# Reading a minibinder interface on a calcineurin-like phosphoesterase

Our target is a calcineurin-like phosphoesterase domain-containing protein from unclassified Caudoviricetes, possibly just one domain of it: MSRLFFTGCTHFGHANIIKLANRPFADIKQMDEALTDYWNETVRPSDRVYHLGDFAWWKKDPMPYLDRLNGEIILLRGNHDPDNWGEVYCEIKRYKRLWCMMHYPIEEWNGWFRGAAHVHCHTHKKQLVSAERRFNVGVDATAFRPINIDELEALI

Our starting design is an 86-residue minibinder: QNSRIEEIRRHFSGSNLRKIIILIRSYDFLHKRGVEALIEFEGNVATIVAEKNDRDTRADVEAVAAEIRRVLPNITVEIRYLGPAQ

Computed backbone of the complex, before any changes:
């Protein structure tokens, strides 16, 4: 079974995110290199990664950043992404559980009574568990690297 | 024309829908005006953190706060500016 990761809110090339989200980087160069290195140390070329949006600063071409990253990357759309970037909402099944993906946290989601989980980013908070079966996988909550779905399942 | 909102409407309703729509519209407004900020909801509190603290930024952030209060009448809106007042 192929490995599966979630991430989001990388904000590649976005200088002001460092101050806005209180990230521990001195400048864009340090942040972008750290995000790239942590991703590639975590994700192998054969792995699948769902990126839940806000990939890069909207004034930057995202392709050079994307080309440096390992894995089969599936993009969802956040606030800073181009209009035709990716899907707003996505569902997958793993562990006999539905995993509902969206950039924004929501309070009710498909399959709740059957044990479905929700994965989001957006908030820039440091807490991974944002509610029962709801996970904030933005890099600010995951030590600036993608997180394996196995780790999230273990917290349910 | 606003396909992201239409796609969201297909999946969500109620309070989820109202909060997501106001976030999208707020970010679109701020982006068009070159204002950098983070907007987040936690419980009954909306927090806006803005990068600059000049007159135009304050006016735009206050406009967003007013619209959030109008759409979500029981919400508390908190505003913080990272830059020095100008």
């Amino acid at each position: 079974m192929s490995r599966l990761f979630f991430t989001g809110c990388t904000h590649f090339g976005h200088a002001n995110i460092i101050k806005l989200a209180n990230r521990p980087f001195a400048d864009i160069k340090q942040m972008d290199e750290a995000l790239t290195d942590y991703w590639n140390e975590t994700v192998r070329p054969s792995d699948r990664v769902y990126h839940l949006g806000d990939f890069a600063w909207w004034k930057k071409d995202p392709m050079p950043y994307l080309d440096r990253l390992n894995g089969e990357i599936i993009l969802l759309r956040g606030n800073h992404d181009p209009d035709n970037w990716g899907e707003v909402y996505c569902e997958i099944k793993r562990y006999k559980r539905l995993w509902c993906m969206m950039h924004y946290p929501i309070e009710e989601w498909n399959g709740w009574f059957r044990g479905a989980a929700h994965v989001h980013c957006h908030t820039h908070k440091k807490q991974l568990v944002s509610a029962e079966r709801r996970f904030n996988v933005g890099v600010d909550a995951t030590a600036f690297r993608p997180i394996n779905i196995d780790e999230l399942e273990a917290l349910i | 024309q606003n396909s992201r909102i239409e796609e969201i409407r297909r999946h969500f309703s109620g309070s989820n829908l109202r909060k997501i729509i106001i976030l999208i519209r707020s970010y679109d407004f701020l982006h068009k005006r070159g204002v950098e900020a983070l907007i987040e909801f936690e419980g009954n509190v909306a927090t806006i953190v803005a990068e600059k603290n000049d007159r135009d930024t304050r006016a735009d952030v206050e406009a967003v706060a007013a619209e959030i209060r109008r759409v979500l009448p029981n919400i508390t809106v908190e505003i913080r500016y990272l830059g020095p007042a100008q």

The site is mostly loops. The binder's first two helices lie across target V88, Y89, M102, Y104 and I106. Its first strand runs beside target H122 to K125, and its loops reach target H14, W57 and the helix bearing N16 and L20.

All the structures and outcomes we discuss are computed rather than measured, so real binding may differ. Substitutions are always in the binder, and each variant is compared with the parent, the best design so far.

## 1. E36T and I39L

This variant is predicted to associate far less readily than the parent. Binder E36 hydrogen-bonds to target H14 and N16, whereas threonine only grazes the site. Binder L39 keeps the backbone hydrogen bond to target H122, so suspicion falls on position 36, though the pair does not isolate it.

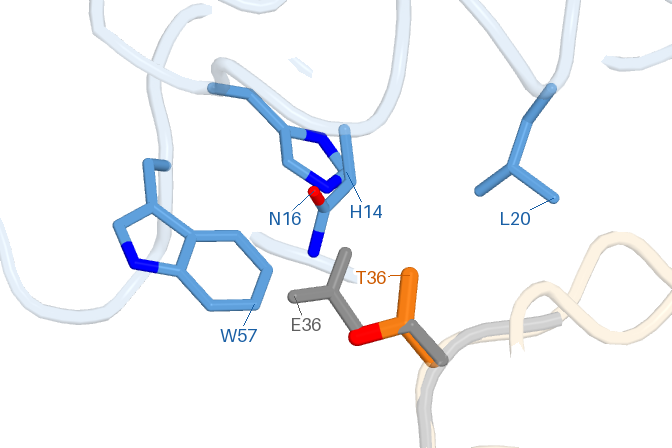
E36T beside target H14, N16, L20 and W57, with the old side chain gray, the new one orange and target residues blue. Dashes in these pictures mark polar contacts in a single prediction; the text follows the consensus of the predictions, so the two can differ.

## 2. R4H and E36W

The predicted outcome, against the parent, is a large loss. Binder W36 finds new neighbors, including target W58 and H80, but gives up the hydrogen bonds to target H14 and N16. Histidine at binder position 4 loses arginine's bond to the target G78 backbone. The added packing apparently cannot make up the difference.

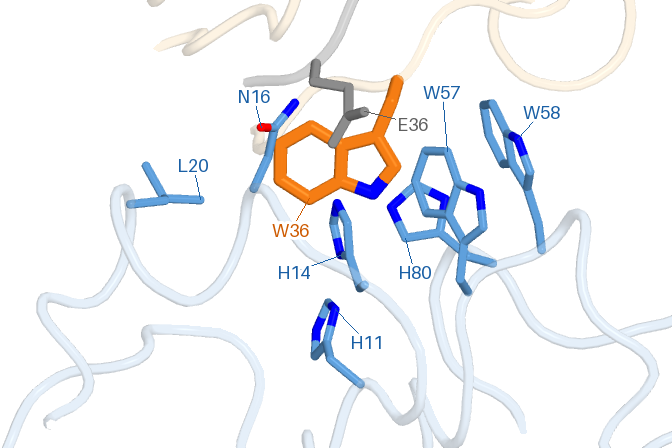
E36W among target H14, N16, W57, W58 and H80.

## 3. I8M and E36R

Carrying these substitutions, the modelled complex appears far less stable than the parent's. Binder I8 normally rests against target V88 and M102, and E36R reverses the charge facing target H14 and N16. The variant cannot be placed reliably on the target, so we have no new contacts to explain the result.

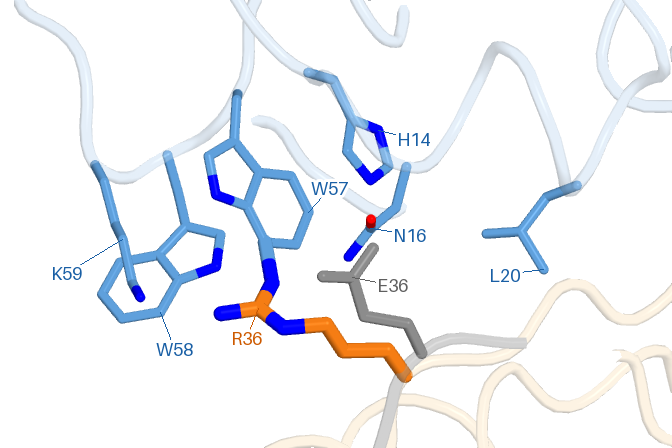
E36R near target H14, N16, W57, W58 and K59.

## 4. Y27R and L82Y

This binder is a far weaker predicted hit than the parent. Binder position 27 trades target H122 for H80 while staying against N79. At binder position 82, tyrosine touches target K19 but loses leucine's nonpolar contact with target L20. Either change could be responsible.

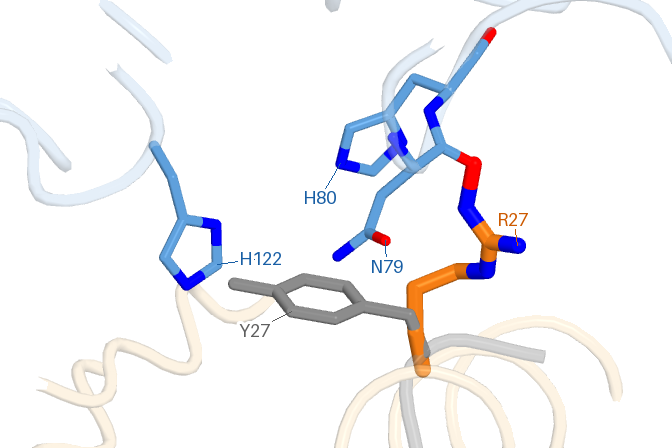
Y27R with target N79, H80 and H122.

## 5. R4D and H11R

We expect essentially no effect on affinity, and the parent stays. Binder D4 turns a like-charge encounter with target R77 into a salt bridge, but loses the hydrogen bond to the target G78 backbone; perhaps these cancel. Binder R11 leans on target Y89, as histidine does.

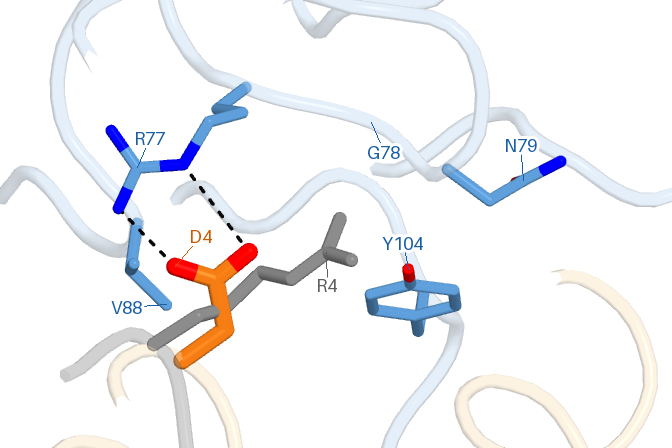
R4D with target R77, G78, V88 and Y104.

## 6. L38T

The L38T variant is predicted to associate much less readily than the parent. Binder L38 nestles among target L20, A21 and H124, while the shorter, more polar threonine makes no lasting contact. Because this substitution comes alone, it is good evidence that this spot needs nonpolar bulk.

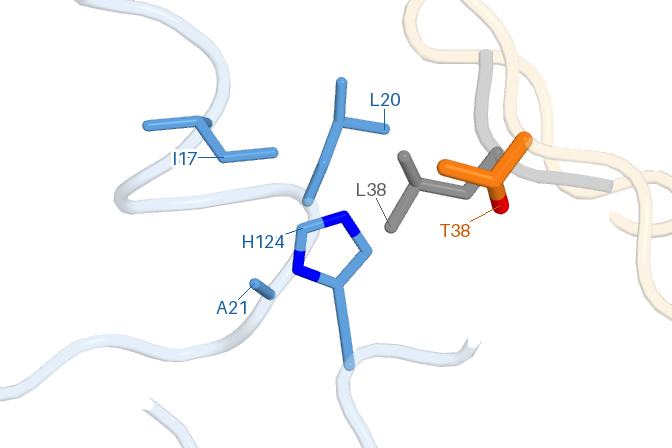
L38T among target I17, L20, A21 and H124.

## 7. E7F and E42L

Relative to the parent, the computed outcome is a heavy loss. Binder F7 removes a negative charge near target E87 and reaches target Y89, but binder H11 loses its own contact with that ring. Meanwhile, binder L42 forfeits the salt bridge to target K125. We cannot separate these costs.

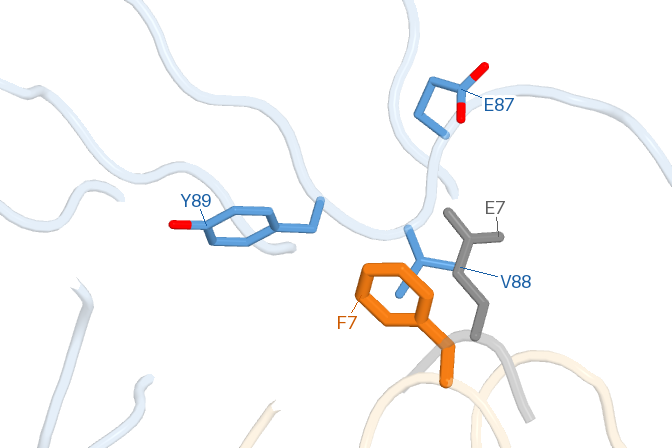
E7F beside target E87, V88 and Y89.

## 8. H11W and F12K

With this pair, the predicted complex looks far less stable than the parent's. Binder W11 adds contacts with target W109 and N110, but K12 abandons the patch of target Y89, M102 and I106 that F12 covers. A charged side chain probably suits that greasy surface poorly, although tryptophan may contribute to the loss.

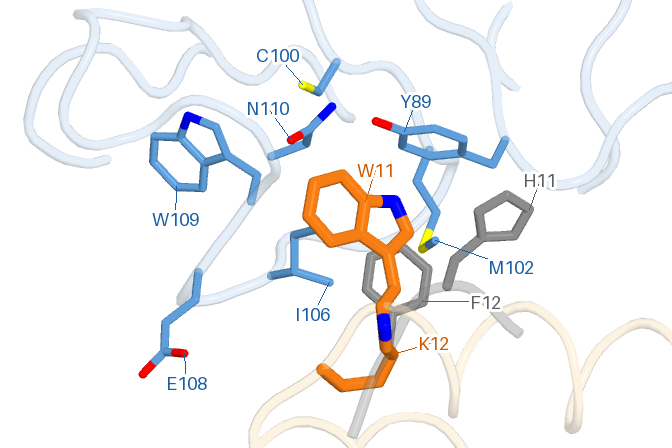
H11W and F12K with target Y89, M102, I106, W109 and N110.

## 9. E40D and E51A

This binder is a stronger predicted hit and becomes the parent. Binder D40 keeps the salt bridge to target K125 and adds contact with T123. Binder A51 still touches target N16 and L20, despite losing the salt bridge to target K19. Shorter side chains may fit better here, but neither substitution earns the credit alone.

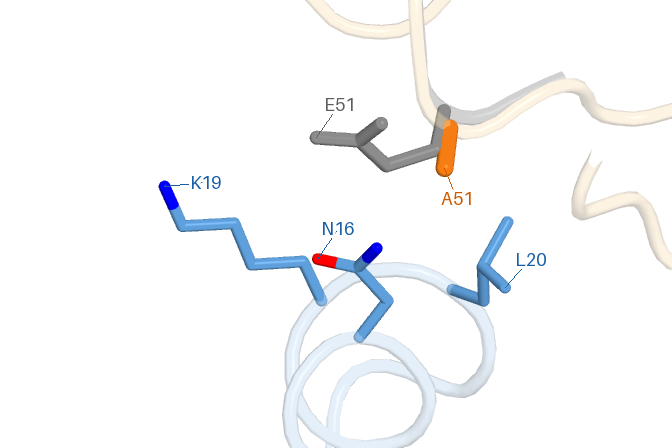
E51A facing target N16, K19 and L20.

## 10. I20T

No real effect on affinity is expected, so the parent is retained. Threonine keeps isoleucine's contact with target Y104 and loses M102, while binder I8 and F12 pick up contacts nearby. Binder position 20 seems to tolerate a smaller residue.

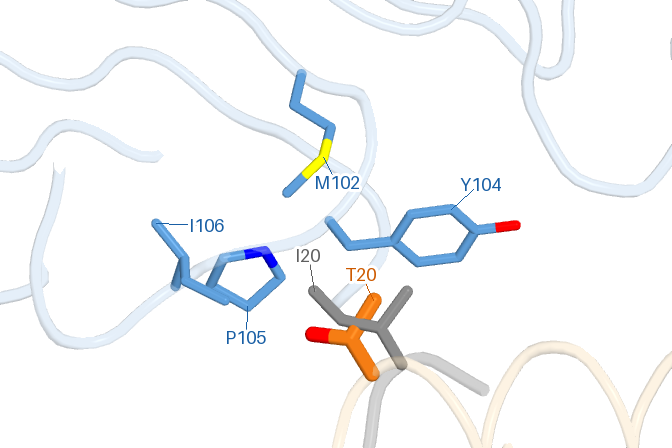
I20T beside target M102, Y104, P105 and I106.

## 11. L23Y and I39Y

This variant is computed to associate far less readily than the parent. Binder Y23 keeps leucine's partners, target Y104 and H122, but position 39 loses its backbone hydrogen bond to H122. Binder H31 also lets go of target H80. The bulkier rings may be shifting how the binder sits.

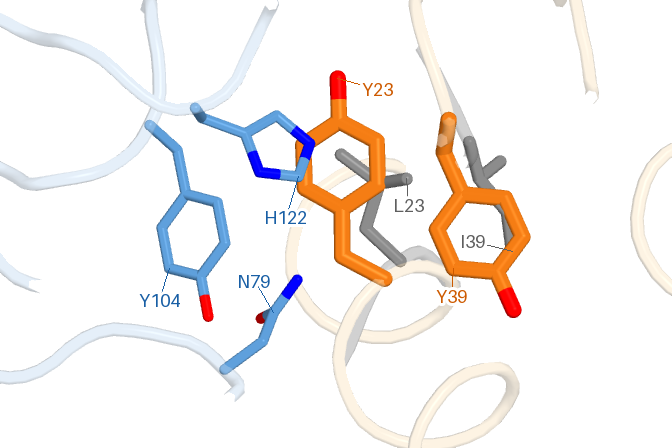
L23Y and I39Y near target N79, Y104 and H122.

## 12. I24V and V49L

The predicted outcome is a wash, and neither substitution is kept. Binder position 24 still meets target Y104. Binder L49 settles against target L20, which valine merely brushes, while binder L38 loses target A21. A new contact need not bring a net gain.

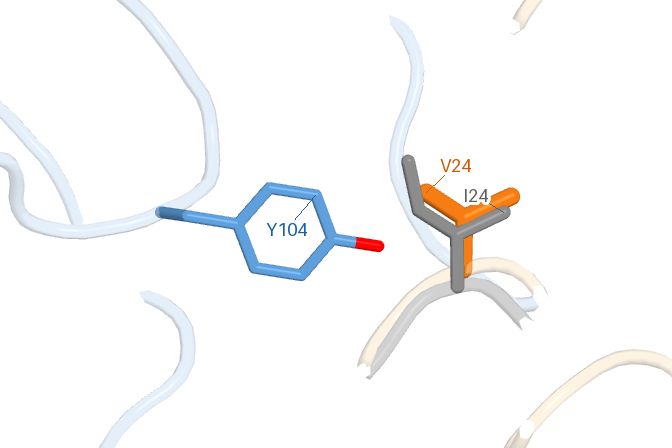
I24V against target Y104.

## 13. E42M and L82A

Carrying these substitutions, the modelled complex appears less stable than the parent's. Binder M42 lies against target K125 but cannot form glutamate's salt bridge. Binder A82 scarcely reaches target K19 and L20, where leucine rests. Either loss could matter.

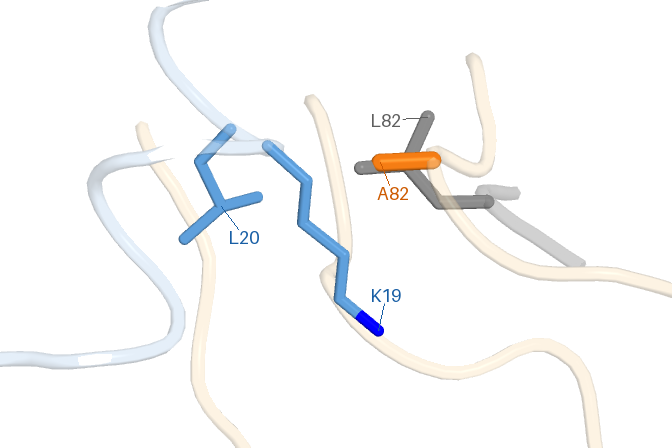
L82A opposite target K19 and L20.

## 14. E36V

The E36V binder is a much weaker predicted hit than the parent. Valine preserves contact with target N16 and W57, but its side chain cannot hydrogen-bond to target H14 and N16. With position 36 now isolated, we can infer that packing is a poor replacement for those polar bonds.

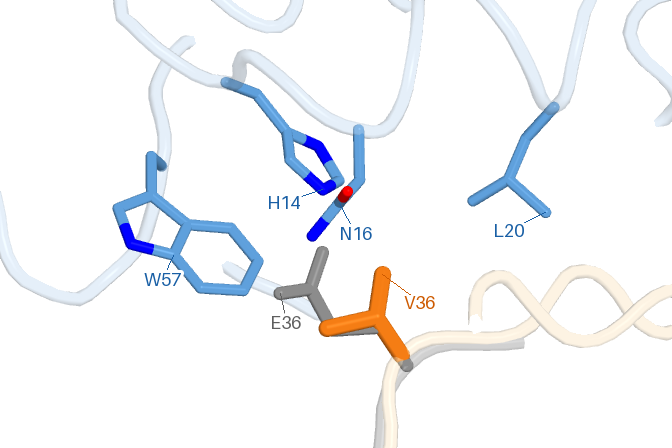
E36V with target H14, N16, L20 and W57.

## 15. E36D

The expected effect on affinity is beneficial, and this variant becomes the parent. Aspartate keeps the hydrogen bonds to target H14 and N16 and now also packs against H14. Elsewhere, binder H31 gains target W58, and binder D40 exchanges its salt bridge to target K125 for a hydrogen bond to H122. The same carboxylate on a shorter stalk plausibly allows a closer fit.

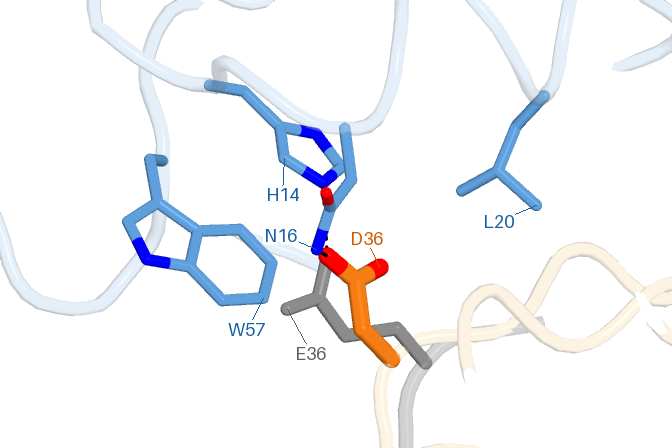
E36D with target H14, N16, L20 and W57.

## 16. D36L and L38V

This variant is predicted to associate far less readily than the parent. Binder L36 sacrifices the hydrogen bonds to target H14 and N16. Binder V38 keeps target L20 and H124 but misses I17, which leucine reaches in this parent. Both changes echo earlier losses, though their shares are unknown.

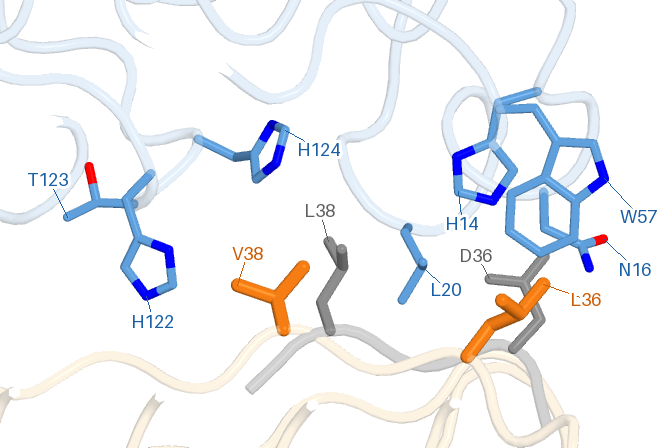
D36L and L38V with target H14, N16, L20, W57 and H124.

## 17. N16D and I20A

Against the parent, the predicted outcome is a gain, and both substitutions are kept. Binder D16 hydrogen-bonds to the backbone of target E107 and E108, where the parent's asparagine bonds only to E107. Backbone amides can welcome a carboxylate even in an acidic loop. Binder A20 still touches target Y104, and we cannot tell which substitution drives the gain.

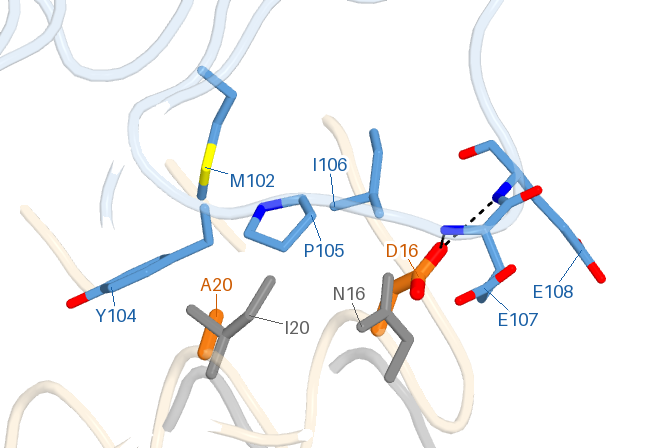
N16D and I20A beside target Y104, I106, E107 and E108.

## What this target wants

The best design is variant 17, which carries N16D, I20A, E36D, E40D and E51A and is predicted to bind far better than the start: QNSRIEEIRRHFSGSDLRKAIILIRSYDFLHKRGVDALIDFEGNVATIVAAKNDRDTRADVEAVAAEIRRVLPNITVEIRYLGPAQ

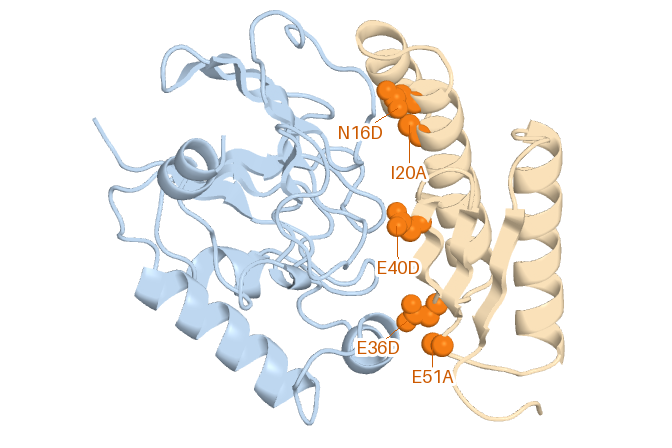
The final complex, with the target pale blue, the binder pale orange and side chains that differ from the start as orange spheres.

The predictions most clearly favor a carboxylate at binder position 36, preferably aspartate, facing target H14 and N16, and a leucine at 38 against target L20 and H124. Single substitutions support both.

Paired substitutions give softer evidence for keeping binder F12 on the target's hydrophobic patch, Y27 by target N79, I39 with its backbone bond to target H122, E42 opposite target K125, and L82 against target L20. They also favor aspartates at binder positions 16 and 40, accompanied by alanines at 20 and 51.

The predictions argue against removing the acid at binder position 36 or shrinking 38 and, more tentatively, against a charge at 12, tyrosines together at 23 and 39, or a nonpolar residue at 42. Every predicted gain here comes with side chains of similar or smaller size that preserve the existing hydrogen bonds at those positions.